# Reading a nanobody interface, mutation by mutation

The target was a cupin domain-containing protein from the Terrabacteria group.

Target sequence: MFPVGNPNVAYEKYFTGRTFLAPLTSGQSMGVANVTFIDGAHTFWHIHHGTCQILVAESGSGYVQIWGQEPVELIPGVVFTVPEGVKHWHGAAPGKMMQHLSIMQSNSEVSTEWLEPVDAKFFESLRK

Starting nanobody: EVQLVESGGGLVQAGGSLRLSCVASGIISSDSLMAWYRQPPGNERDWVATIIDSITRYADSVKGRFTVSRDNAKNTLYLQMNSLEPEDTATYYCWDEDRFIWGQGTLVTVSS

A model of the two together, with the target as the first chain:
């Protein structure tokens, strides 16, 4: 069980709903953090430059979606790789919580380009 | 290309103050998320404070005593620590969340 960490202040501006972030590594070339999404919380659409993002689903139920593709369900044990430079979003399913590890490169070439929110009607349609 | 270097640590008596600095060697915009963490001897790193743009947040244990700020012209992040307690003894690290880059740390020792 990984720690929940602290309120994810950086992403108050770029997330819908409440999330928590726990950095798990403290150096080296790879960054690993645990991210906890509460009650349907999810990211805006975004792009990671200079790194892919590996999502390792730990608990709960959520989604990751590459722009132009169908959402992929994130349930415990699912590992999904978002390729570098690819527009995507991820988070908890409506009414659910979700936790995943986020694994990305740790270096000065990495940046995140934040885009629009996920359409609320579309997101709600993912409710099972 | 971006390196973070903390400074300003040292030995201080309880009730005292210190100001820590974190100088970035590369370009860091005001929109970059910067944070202070601390690692007490023999423990894990604990979150202290975060700043993005003008938004700041603090751990409950330091709220009202510590202030995080940024001087964009100098590429420098600051942590003003007031009313220091022995429990504040730790190595303090600055962190760039977007790049997942840590500084090397600066030791703060608060004696009773």

Residues are numbered sequentially along each chain, without an antibody numbering scheme. All structures and binding effects here were computed, and none was tested experimentally.

The nanobody's CDR3 lay across the target's Leu21–Pro23 strand and Ser106–Ser108 loop, with Phe100 nestled against Pro23, Thr25, Gly31 and Val32. Framework residues Tyr37 and Trp102 also leaned on Pro23, while CDR1 and CDR2 met a short target helix starting at Val9. Each round mutated the best design so far, the parent sequence.

## Round 1

T50V, F100S and I101H came together. Thr50 had touched target Val9, Phe100 had filled its niche beside Pro23, and Ile101 had rested on Asn107 and Ser108. The trio was predicted to impair binding severely, and no reliable pose emerged. Losing the aromatic ring was a plausible cause, though the mutations could not be separated.

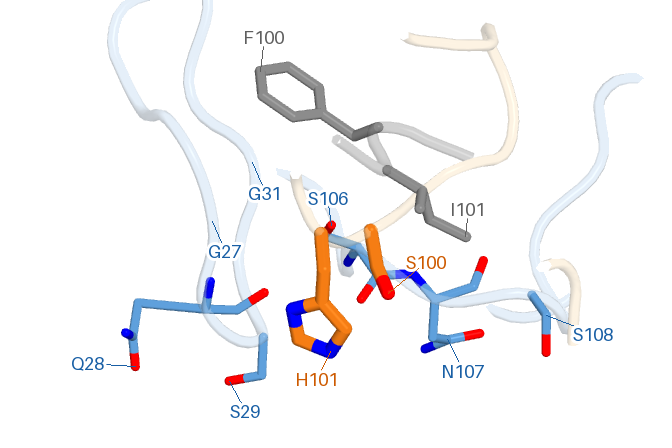
F100S and I101H overlaid on the parent's pose near target Gly31 and Ser106–Ser108, with old side chains gray, new ones orange and target residues blue. In every panel, a dashed line is a polar contact in that particular model; some don't hold up in repeat predictions, and the text doesn't count them.

## Round 2

W95F shrank a CDR3 ring that had lain against target Leu21 and Pro23. It strengthened predicted binding and joined the parent sequence. Phe95 touched only Pro23. Elsewhere, binder Trp47 reached target Pro7 and Ile52 reached Tyr14, while Ile101 left Ser108. The smaller ring may have let this particular design settle differently.

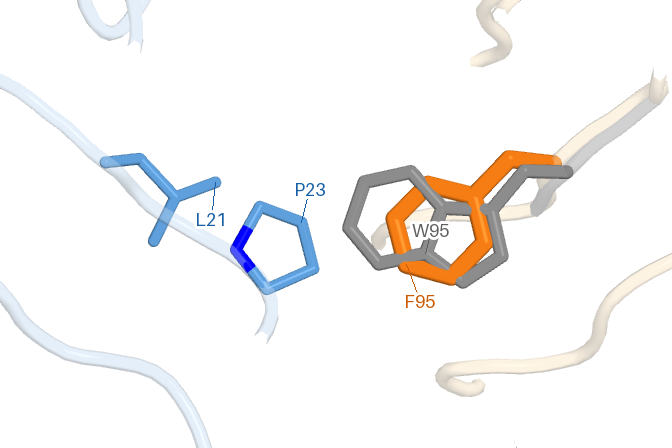
W95F beside target Leu21 and Pro23.

## Round 3

Next came T50I, D53Y and R99K. Thr50 had contacted target Val9, Asp53 had formed a salt bridge with Lys13, and Arg99 had hydrogen-bonded along Ser106–Ser108. The prediction was sharply affinity-reducing, with no trustworthy pose. Tyrosine could not keep the salt bridge, and lysine offers fewer hydrogen-bonding options than arginine, but any of the three might have been responsible.

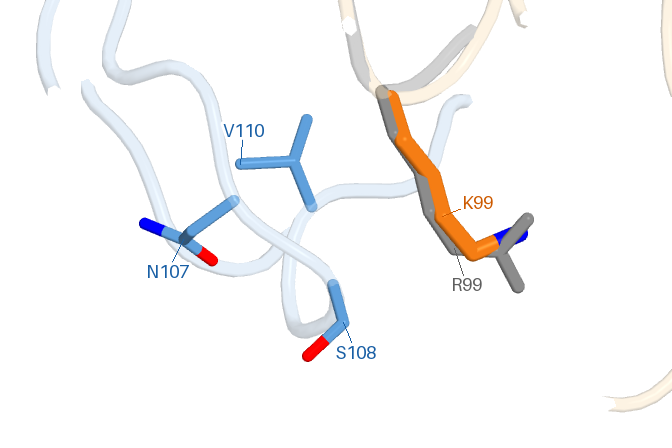
R99K overlaid on the parent's pose near target Asn107, Ser108 and Val110.

## Round 4

R57S replaced an arginine that touched target Val9 and formed a salt bridge with Glu12. F100Y added a hydroxyl to the ring beside Pro23. The expected effect on affinity was detrimental. Tyr100 gained hydrogen bonds to target Leu24, Thr25 and Val32, but Ser57 kept only Val9, and binder Arg99 lost bonds to Ser106 and Ser108. Those losses may have outweighed the gains.

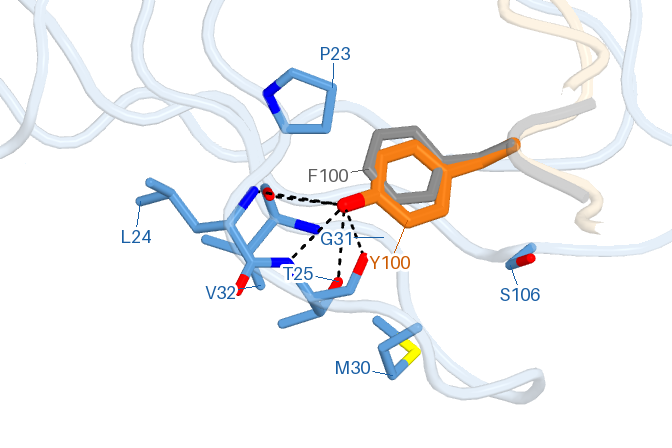
F100Y among target Pro23–Thr25, Met30–Val32 and Ser106.

## Round 5

R57I changed that same partner of target Val9 and Glu12, this time alone. It was predicted to impair binding, so the parent stayed. Ile57 still touched Val9, and binder Leu33 now did too, but the salt bridge was gone. Extra nonpolar contact apparently could not replace the charge pair.

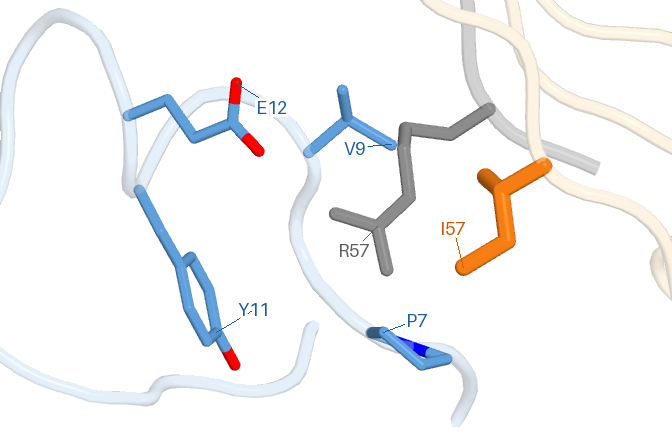
R57I near target Pro7, Val9, Tyr11 and Glu12.

## Round 6

T50V removed a hydroxyl beside target Val9, while R99S shortened the residue bonded to Ser106–Ser108. Together they greatly weakened predicted binding and left the pose uncertain. Serine lacks arginine's reach along that loop, although the valine may also have contributed.

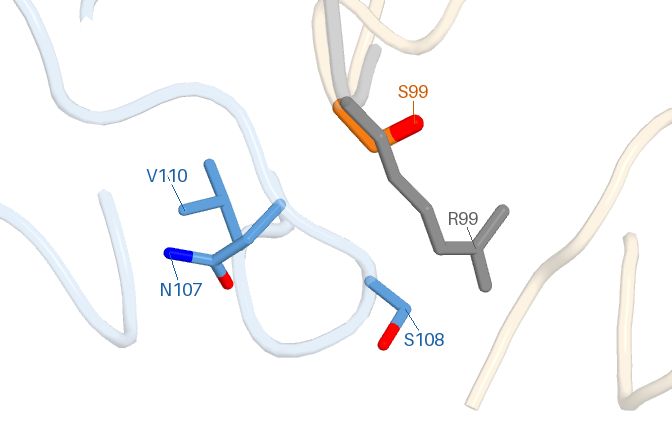
R99S near target Asn107, Ser108 and Val110.

## Round 7

S29I changed a CDR1 residue without steady target contact, and E97Q neutralized a glutamate resting on target Leu21. The pair was modelled as affinity-enhancing, and both were carried forward.

Gln97 kept Leu21 and added a hydrogen bond to Asn8, while Ile29 stayed clear of the target. Binder Ile27 reached Ser108, though Trp47 left Pro7 and Arg99 lost its backbone bond to Asn107. A neutral amide plausibly suited a spot between leucine and asparagine, but its contribution was not isolated.

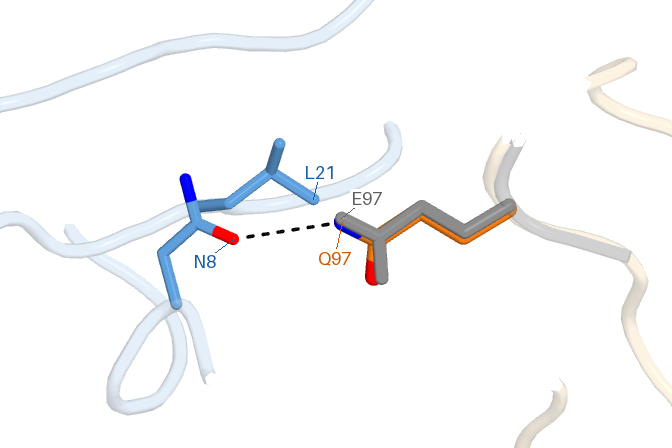
E97Q beside target Asn8 and Leu21.

## Round 8

R99E reversed the charge of a residue that lay against target Ser108 and bonded through its backbone to Ser106. The predicted effect on affinity was strongly detrimental, and no dependable pose was found. Since glutamate retains the same backbone groups, the side chain evidently mattered, perhaps through its charge or reach.

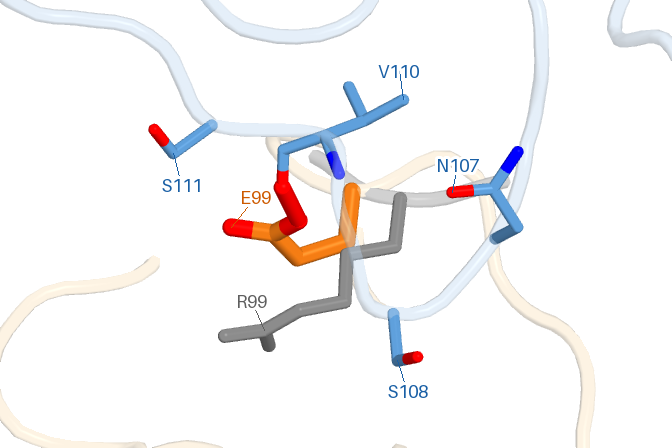
R99E near target Asn107, Ser108, Val110 and Ser111.

## Round 9

L33I reshaped a side chain touching target Val9 and Ala10, alongside S54T and T56I at CDR2 positions with no steady contact. The set improved predicted binding and entered the parent sequence. Ile33 kept only Ala10, and the other two still made no lasting contact, so the contacts did not explain the gain. All three new residues are beta-branched and might have steadied the loops.

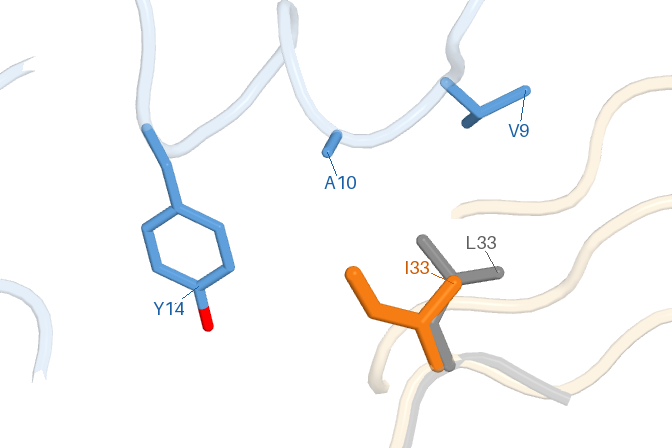
L33I near target Val9, Ala10 and Tyr14.

## Round 10

I55F enlarged a residue resting on target Glu12, and R57K swapped the arginine paired with that glutamate. This combination weakened computed binding. Phe55 added contact with Val9, while Lys57 touched Pro7 and Val9 and hydrogen-bonded to Tyr11. The salt bridge disappeared, suggesting that positive charge alone was insufficient, although the phenylalanine may have interfered.

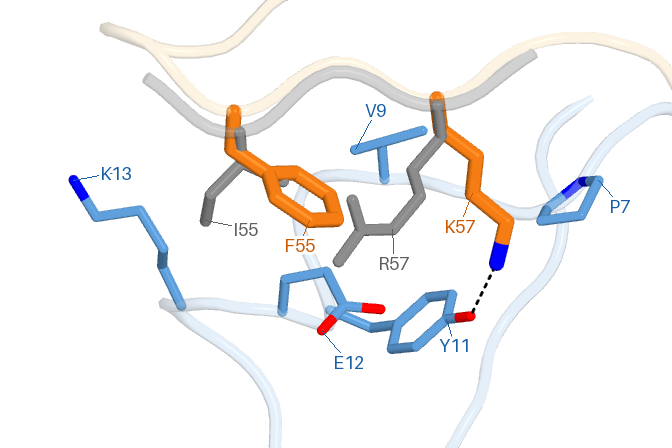
R57K and I55F near target Pro7, Val9 and Tyr11–Lys13.

## Round 11

I27V trimmed a side chain touching target Ser108, and D53N neutralized the partner of Lys13. The pair was predicted to be affinity-reducing. Val27 still reached Ser108, but Asn53 only grazed Lys13, making the lost salt bridge the likelier explanation.

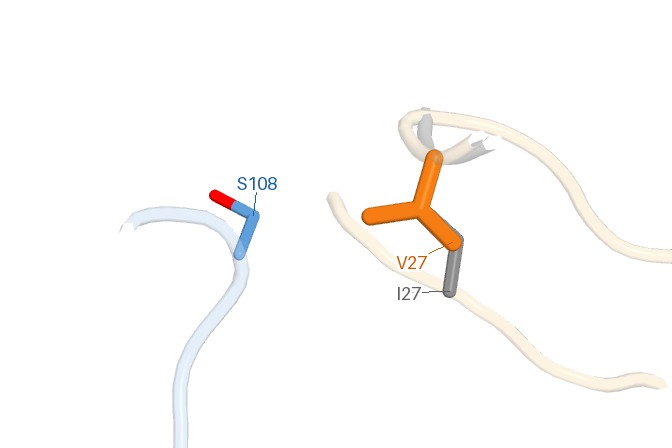
I27V beside target Ser108.

## Round 12

R57L replaced the partner of target Val9 and Glu12, while I101F enlarged a residue resting on Asn107. The expected effect on affinity was unfavorable. Leu57 retained Val9 without the salt bridge, Phe101 merely brushed Gln28 and Ser106, and binder Ile27 left Ser108. The missing charge pair again offered a likely reason, though both mutations could have contributed.

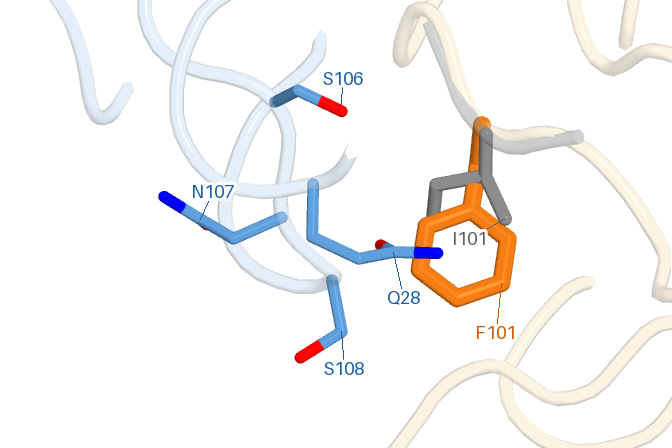
I101F near target Gln28 and Ser106–Ser108.

## Round 13

F95W restored the original tryptophan where phenylalanine had touched target Pro23. It barely moved predicted binding, and the parent kept Phe95. The larger ring regained Leu21 to no clear benefit. Either ring seemed able to cover the proline, so the advantage in round 2 probably depended on the surrounding sequence.

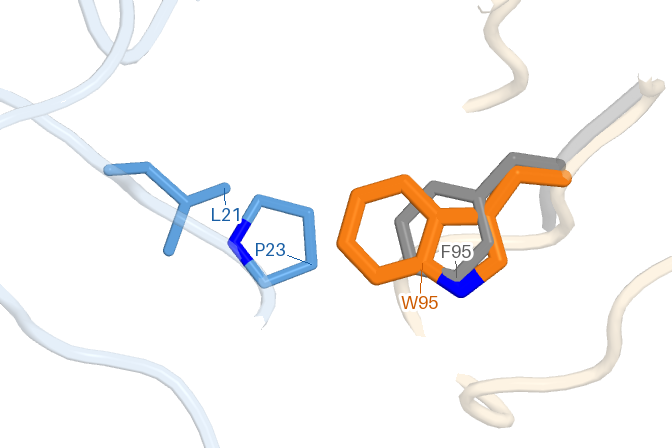
F95W beside target Leu21 and Pro23.

## Round 14

I101T put a smaller, polar residue where isoleucine had touched target Asn107. It left predicted binding essentially unchanged and was not adopted. Thr101 made no steady contact, and binder Ile27 left Ser108. Binder Arg99 shifted from Ser106 and Ser108 to Asn107 and the backbone of Val110, which may have compensated.

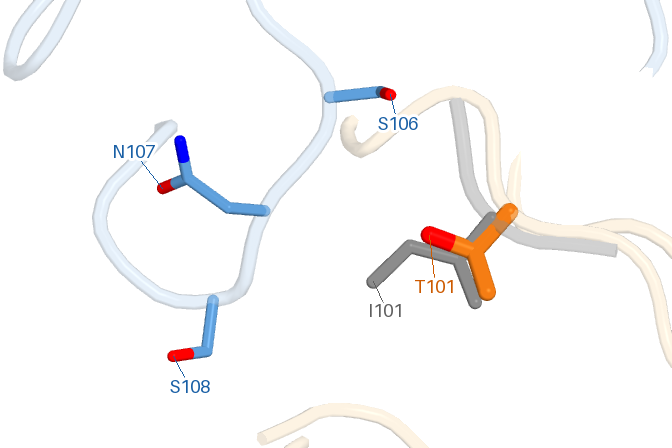
I101T near target Ser106–Ser108.

## Round 15

R99S returned on its own, replacing the arginine that engaged target Ser106 and Ser108. It was modelled as affinity-reducing. Ser99 only skimmed Gln105–Asn107 and Val110, while binder Ile27 lost Ser108 and Phe100 lost Thr25. The long arginine may therefore have helped seat its neighbors too.

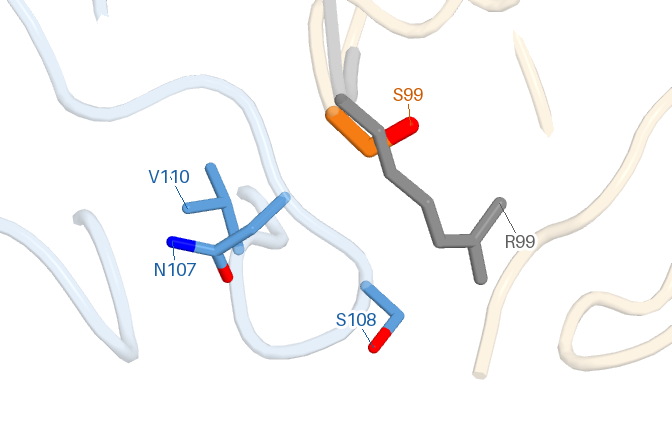
R99S beside target Asn107, Ser108 and Val110.

## Round 16

F95Y added a hydroxyl to the ring on target Pro23, and D98L replaced an aspartate that scarcely reached Val110. The predicted effect on affinity was heavily detrimental, with no credible pose. A buried hydroxyl or an altered CDR3 shape could have been responsible, but neither mutation was tried alone.

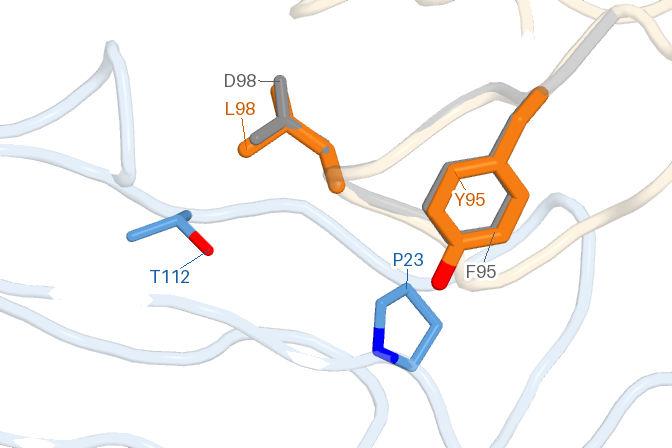
D98L and F95Y overlaid on the parent's pose near target Pro23 and Thr112.

## The resulting design

The best design came from round 9 and carried S29I, L33I, S54T, T56I, W95F and E97Q. It was predicted to bind far better than the starting nanobody, with a confidently modelled interface.

Final sequence: EVQLVESGGGLVQAGGSLRLSCVASGIIISDSIMAWYRQPPGNERDWVATIIDTIIRYADSVKGRFTVSRDNAKNTLYLQMNSLEPEDTATYYCFDQDRFIWGQGTLVTVSS

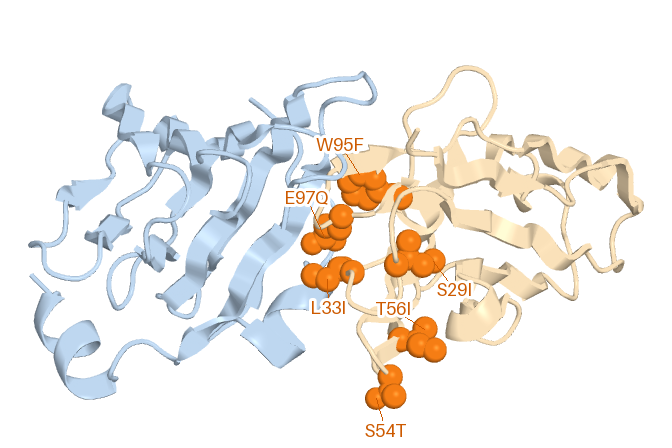
The final complex, with the target pale blue, the binder pale orange and side chains that differ from the start as orange spheres.

## What this target wants

The predictions favored an aromatic cluster around target Pro23, built from the binder's Tyr37, Phe95, Phe100 and Trp102. Tryptophan also served at position 95 in the later parent. Tyrosine at 95, and serine or tyrosine at 100, appeared only in combinations that fared worse, so they remain doubtful.

At the target helix, the models favored Arg57 opposite Glu12 and, less directly, Asp53 opposite Lys13. Every variant that broke either salt bridge lost predicted affinity. Against the target's Ser106–Ser108 loop they favored Arg99, where a short side chain and especially an acidic one are best avoided. Neighboring position 101 tolerated threonine.

Neutral Gln97 beside target Asn8 and Leu21, and Ile33 against Ala10, belonged to favorable combinations. Thr50 beside Val9 is a cautious keep, since its nonpolar replacements were never tested alone. Overall, the predictions favored preserving the aromatic cluster, the salt bridges and Arg99 over trading them for additional contacts.